Scientist: The target is a PIN domain-containing protein from Xanthomonadales: MTTMVIDTNVVVAGLLTHHEDSAVARVLDGMLDAAFAYEIPMDLLAEYREVLLRPDLRKLHRLSTEDIDVLLAALVEHAAVLSPARANPPDADHAHPWQWLATRDDLRLVTGDRRLLGARLAAHALGPEDFVAGAAGWSPAG
The starting nanobody binder, numbered sequentially, is: DVQLVESGGGLVQPGGSLRLSCAASESIFRSRDMAWYRQGPGEQRELVAVIINRVIPKYADSVKGRFTISRDNAKNMVYLLMSNLRPEDTAVYYCNRLGGEPWGQGTQVTVSS

In silico complex, binder last:
Amino acid sequence: MTTMVIDTNVVVAGLLTHHEDSAVARVLDGMLDAAFAYEIPMDLLAEYREVLLRPDLRKLHRLSTEDIDVLLAALVEHAAVLSPARANPPDADHAHPWQWLATRDDLRLVTGDRRLLGARLAAHALGPEDFVAGAAGWSPAG
Amino acid sequence: DVQLVESGGGLVQPGGSLRLSCAASESIFRSRDMAWYRQGPGEQRELVAVIINRVIPKYADSVKGRFTISRDNAKNMVYLLMSNLRPEDTAVYYCNRLGGEPWGQGTQVTVSS
């Protein structure tokens, strides 16, 4: 089974949306329910926290720092793998943060960034809508 | 068709503990925000605790540090662990999705010496 990596923009959108049936809400809820296998690199976890605590996002979700840390702890608890920070390929001057996926055939990125869904990462990434459409086989992580 | 079943209430002495349980239908339990309310004699129903965004607990000031809300997604269950109970905690306790209807029958908690 392919292990997923969930881009920060999907987690943020899933938290902010008022539409519980939206693809981003279902991805975030699926993480919190352990409905599919996912991996969190430590630098991605730090990014989740940093972005969610930005003032303009705090105005939207109205959660305290303590609340956000509870959410992140729940995401970590159900992660299939909490992995080291992503390593860029050695030959890149300003490596794209997802270039690391080229070294990980076992991973697939779920992202809302349409630039990443194009030819750049096409074999390694999909949108939240496409991921949820394939969700018939989701099962709780053991 | 019964959609909410509260249980675990009883008579307890001040300082005691109880664990309330709520079995909810899948349609109600799918809600991100699940809550416990209580209604004392002659009073309006009041929010006691809520889990928002499926994982974040919030509490009324009167119960902070004494009550713990939790949910078990595998069992479609919500729990309220009540510790250090006081006579003013005497009420019928109800669970629901936040702001939801209809209501179950509730479970009576009585704190009395």

Colleague: All structures and outcomes here are computed predictions, unverified by measurement.

Scientist: True or false: I56L changes binding very little.

Colleague: False; predicted binding deteriorates sharply. The binder's I56, in CDR2, rests against target L63 and D67, while the mutant has no reliable pose. Leucine branches differently, so shape may matter here.

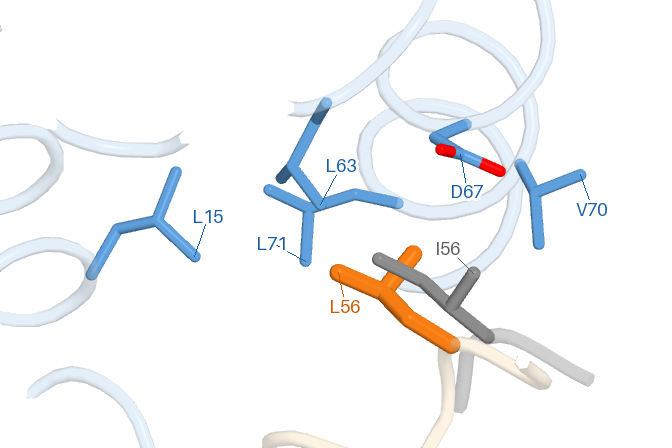
I56L near target L63 and D67, with old side chain gray, new orange and target blue. Here and below, any dashes link polar atoms that lie close in one sampled model; the text counts only contacts that most of the models share.

Scientist: Is R32D+I56W a weaker or stronger partner?

Colleague: Much weaker, the predictions suggest, with no dependable placement. The binder's R32, in CDR1, forms a salt bridge with target D29, hydrogen-bonds to G14's backbone and touches E20. Aspartate could repel those acids, and tryptophan could crowd position 56.

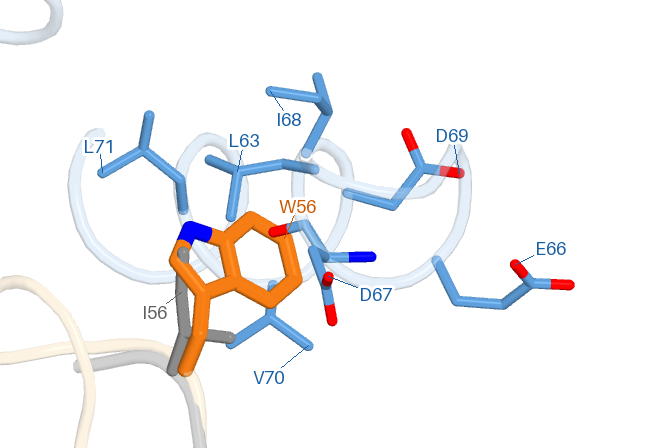
I56W laid onto the reference pose, near target L63, D67 and V70.

Scientist: Does N53Q strengthen binding?

Colleague: No, predicted binding stays about the same. Both amides at this CDR2 position lie against target L15, so the extra length seems to add little.

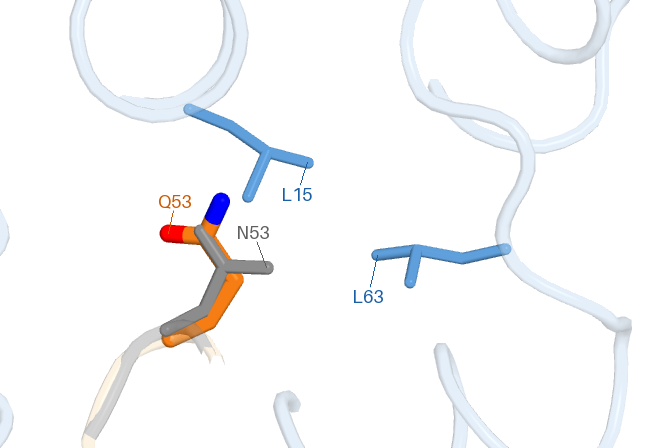
N53Q near target L15 and L63.

Scientist: True or false: I56L+P57E makes little difference.

Colleague: False; modelled binding deteriorates. Leucine keeps target L63 and D67 and adds V70, while glutamate loses proline's faint touch on V70. The contacts don't explain why this falls less than I56L alone.

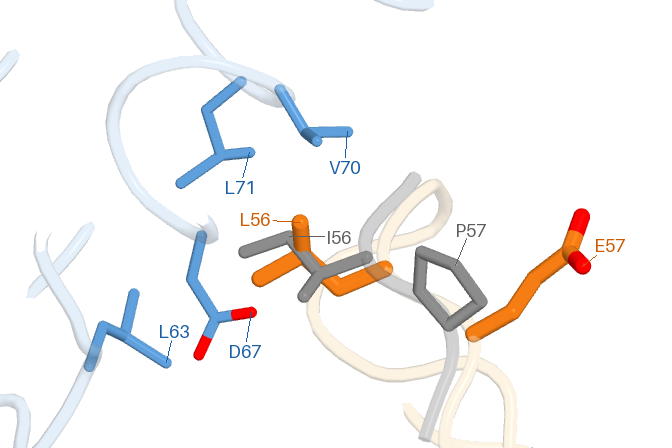
I56L+P57E near target L63, D67 and V70.

Scientist: Is R32M+R54N weaker or stronger?

Colleague: Far weaker in the predictions, with no convincing pose. The binder's R54, in CDR2, lies against target D29 and forms a salt bridge with D33. Both changes remove positive charges facing this acidic helix.

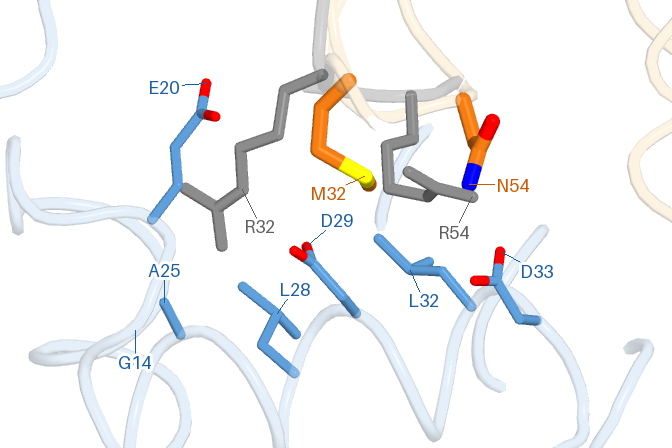
R32M+R54N laid onto the reference pose, near target E20, D29 and D33.

Scientist: Does R32Y+I52P strengthen binding?

Colleague: No, expected binding gets much weaker, and the placement is uncertain. Tyrosine cannot form R32's salt bridge. The binder's I52 only grazes target L63, but proline might distort CDR2.

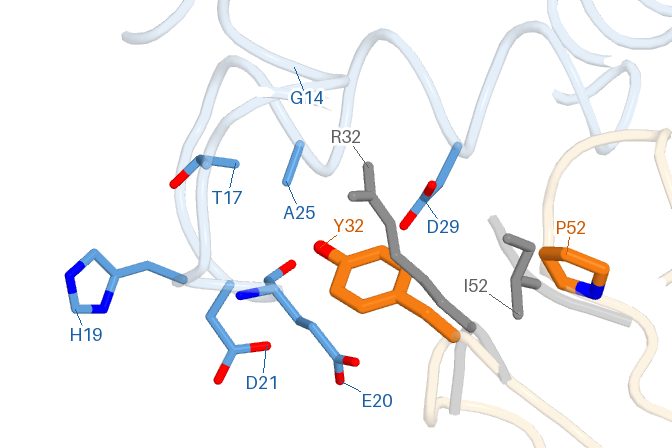
R32Y+I52P laid onto the reference pose, near target G14, E20 and D29.

Scientist: True or false: N53R+R54K changes binding very little.

Colleague: True, as predicted. Arginine still meets target L15, and lysine preserves both the D29 contact and the D33 salt bridge.

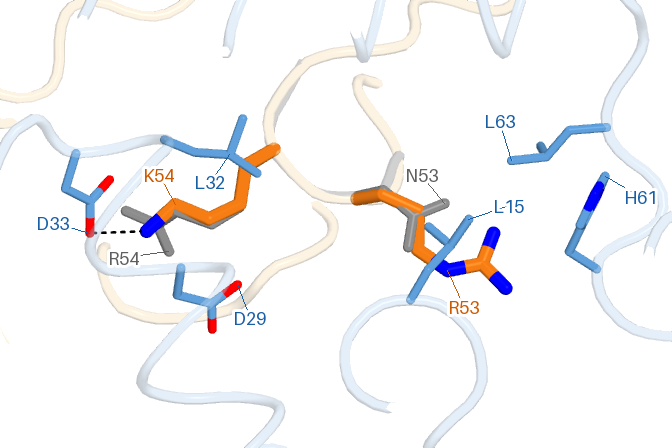
N53R+R54K near target L15, D29 and D33.

Scientist: Is R32G a weaker or stronger partner?

Colleague: Much weaker, by prediction, with no trustworthy pose. This isolates the binder's R32: glycine has no side chain to reach target G14, E20 or D29.

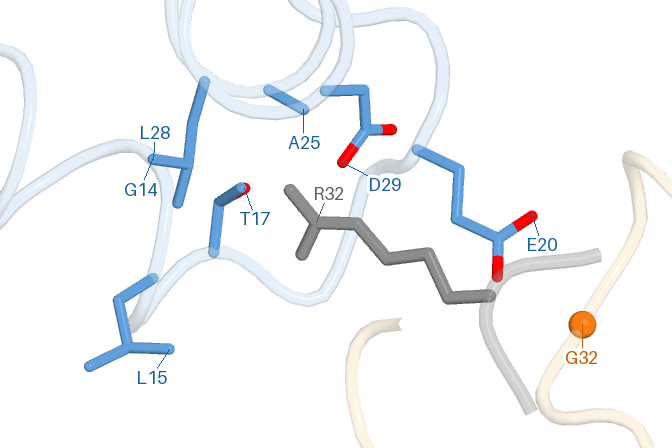
R32G laid onto the reference pose, near target G14, E20 and D29.

Scientist: Does S31V+R32A strengthen binding?

Colleague: No, computed binding falls steeply, and no clear pose emerges. The binder's S31 only brushes target E20, so losing arginine's charge and reach is the likelier cause.

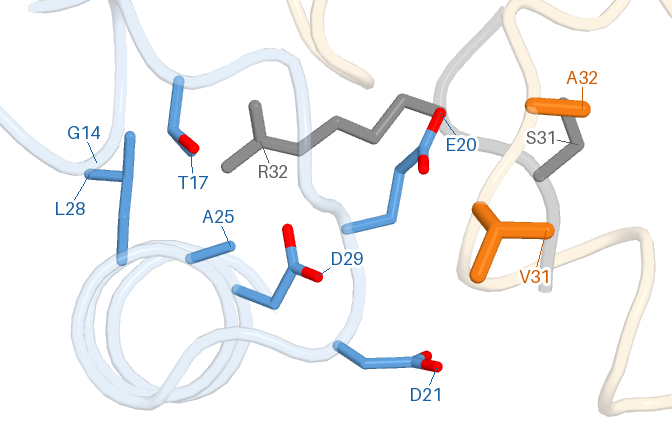
S31V+R32A near target G14, E20 and D29.

Scientist: True or false: R32L hardly affects binding.

Colleague: False; predicted binding deteriorates greatly, again without a reliable pose. Hydrophobic bulk apparently cannot replace arginine's bonds to target G14 and D29.

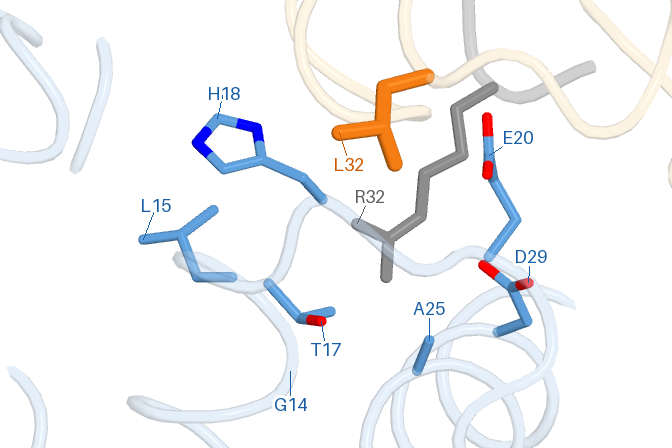
R32L near target G14, E20 and D29.

Scientist: Is R32N+K58Y weaker or stronger?

Colleague: Far weaker in the model, with the placement unresolved. The binder's K58, in CDR2, pairs with target D67, so two salt bridges are given up together. K58's own share is unknown.

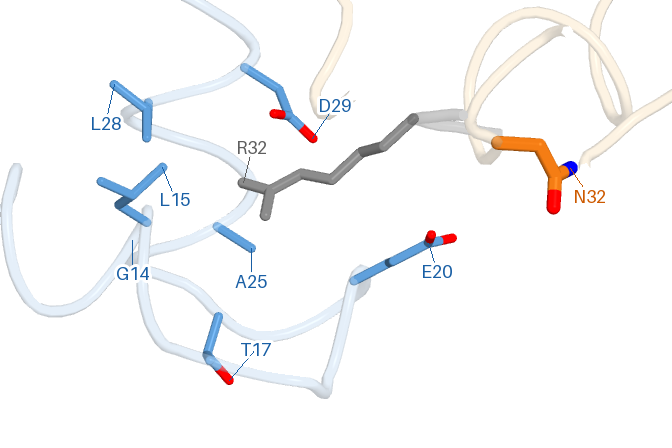
R32N laid onto the reference pose, near target G14, E20 and D29.

Scientist: Does N53L+L98K strengthen binding?

Colleague: Yes, predicted binding strengthens, and this becomes the reference. Leucine keeps the contact with target L15, plausibly suiting that nonpolar neighbor better than asparagine. Position 98, in CDR3, has no lasting contact before or after, but neither change can claim the gain alone.

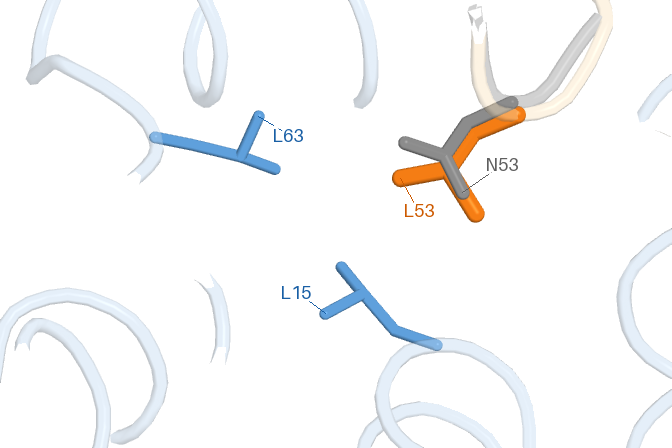
N53L near target L15 and L63.

Scientist: True or false: against this reference, R54N changes little.

Colleague: False; expected binding deteriorates. Short, neutral asparagine loses the D29 contact and D33 salt bridge on the target, and the binder's I56 also loses target L63. Position 54 seems to need reach and charge.

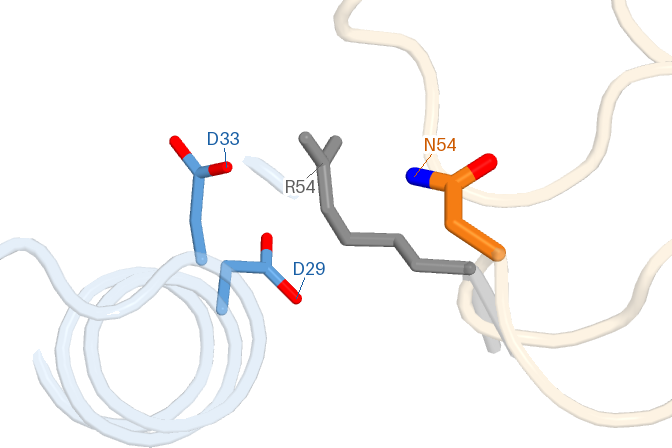
R54N near target D29 and D33.

Scientist: Is R32H+L53N weaker or stronger?

Colleague: Much weaker, the model suggests. The reference's R32 hydrogen-bonds to the backbones of target G14 and A25. Histidine loses those and the salt bridge, hydrogen-bonding to E20 and D29 instead. Asparagine still touches target L15, and the binder's R54 gains a bridge to D29, apparently without compensating.

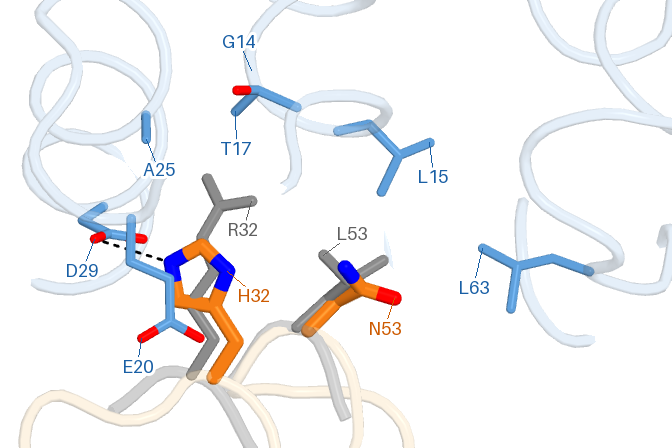
R32H+L53N near target G14, L15, E20 and D29.

Scientist: Does R54K strengthen binding?

Colleague: Yes, modelled binding strengthens, making this the reference. Lysine retains the D29 contact and D33 bridge, and now also lies against target L32 and D33. Its slimmer tip may fit more closely. It brought no net gain alongside N53R, so context may matter.

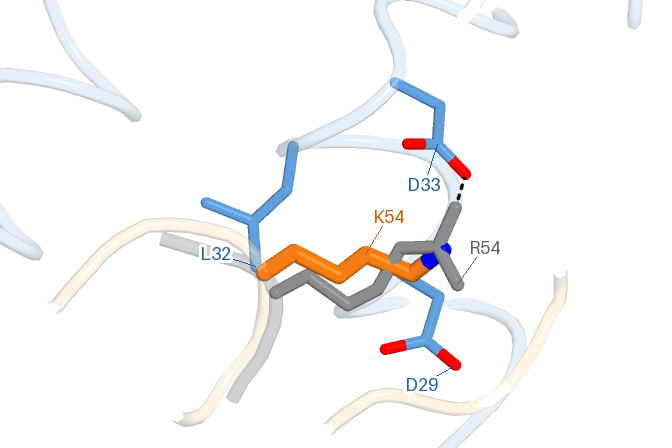
R54K near target D29, L32 and D33.

Scientist: True or false: M34L+K54R makes little difference.

Colleague: False; predicted binding deteriorates. Arginine keeps the salt bridge but gives up lysine's added packing on target L32 and D33, which probably explains the decline. The binder's position 34, in CDR1, makes no steady contact either way.

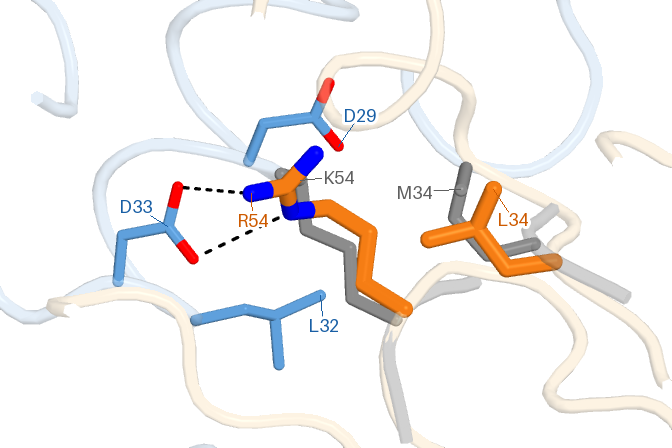
M34L+K54R near target D29, L32 and D33.

Scientist: Is M34L+L53Y weaker or stronger?

Colleague: Stronger, the predictions indicate, and both changes enter the reference. Tyrosine keeps target L15 and reaches L63, although the binder's R32 stops packing against target A25. The ring may span both leucines, but a contribution from M34L, still without steady contact, cannot be excluded.

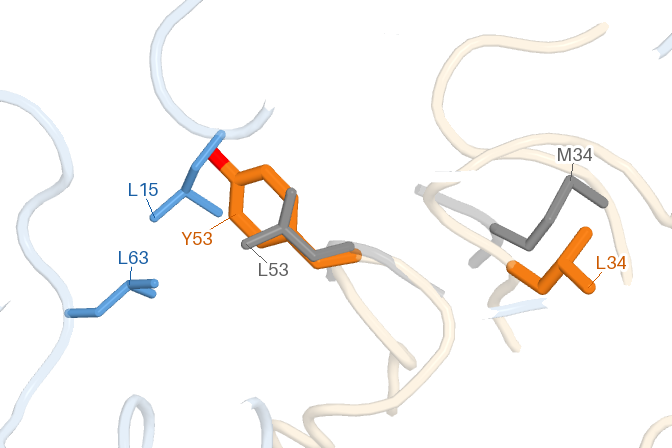
M34L+L53Y near target L15 and L63.

Scientist: Does R30E+R32Y strengthen binding?

Colleague: No, computed binding gets far weaker, with no credible pose. The binder's R30, in CDR1, rests on target A141 in the reference, but losing R32's salt bridge and backbone hydrogen bonds could alone explain the drop.

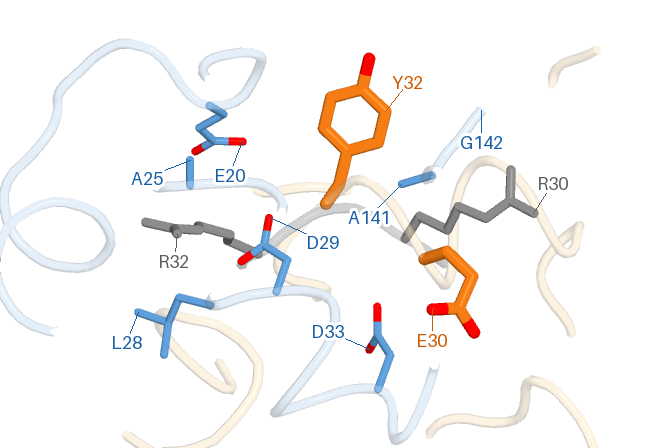
R30E+R32Y laid onto the reference pose, near target E20, D29 and A141.

Scientist: Which design is best overall?

Colleague: The one carrying M34L+N53Y+R54K+L98K relative to the start. Its predicted binding is far better, with moderate confidence in the interface: DVQLVESGGGLVQPGGSLRLSCAASESIFRSRDLAWYRQGPGEQRELVAVIIYKVIPKYADSVKGRFTISRDNAKNMVYLLMSNLRPEDTAVYYCNRKGGEPWGQGTQVTVSS

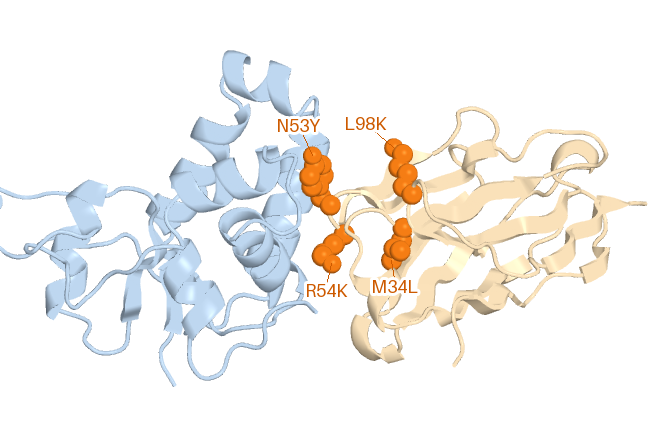
The final complex, target pale blue and binder pale orange, with changed side chains as orange spheres.

Scientist: What does this target want from a binder?

Colleague: The predictions favor positive charges facing its acids. Foremost is the binder's R32, which pairs with target D29 and bonds to the G14 and A25 backbone; every mutant replacing it fares far worse. Lysine at 54 suits target D33, while K58, never changed alone, pairs with D67.

They also favor hydrophobic packing: the binder's Y53 on target L15 and L63, the unvaried V55 on L32, L71 and A74, and I56 on L63, D67 and V70. Position 53 tolerates variety, with leucine and tyrosine appearing in improved designs. What they argue against is replacing R32, putting a short neutral residue at 54, or exchanging I56 even for leucine.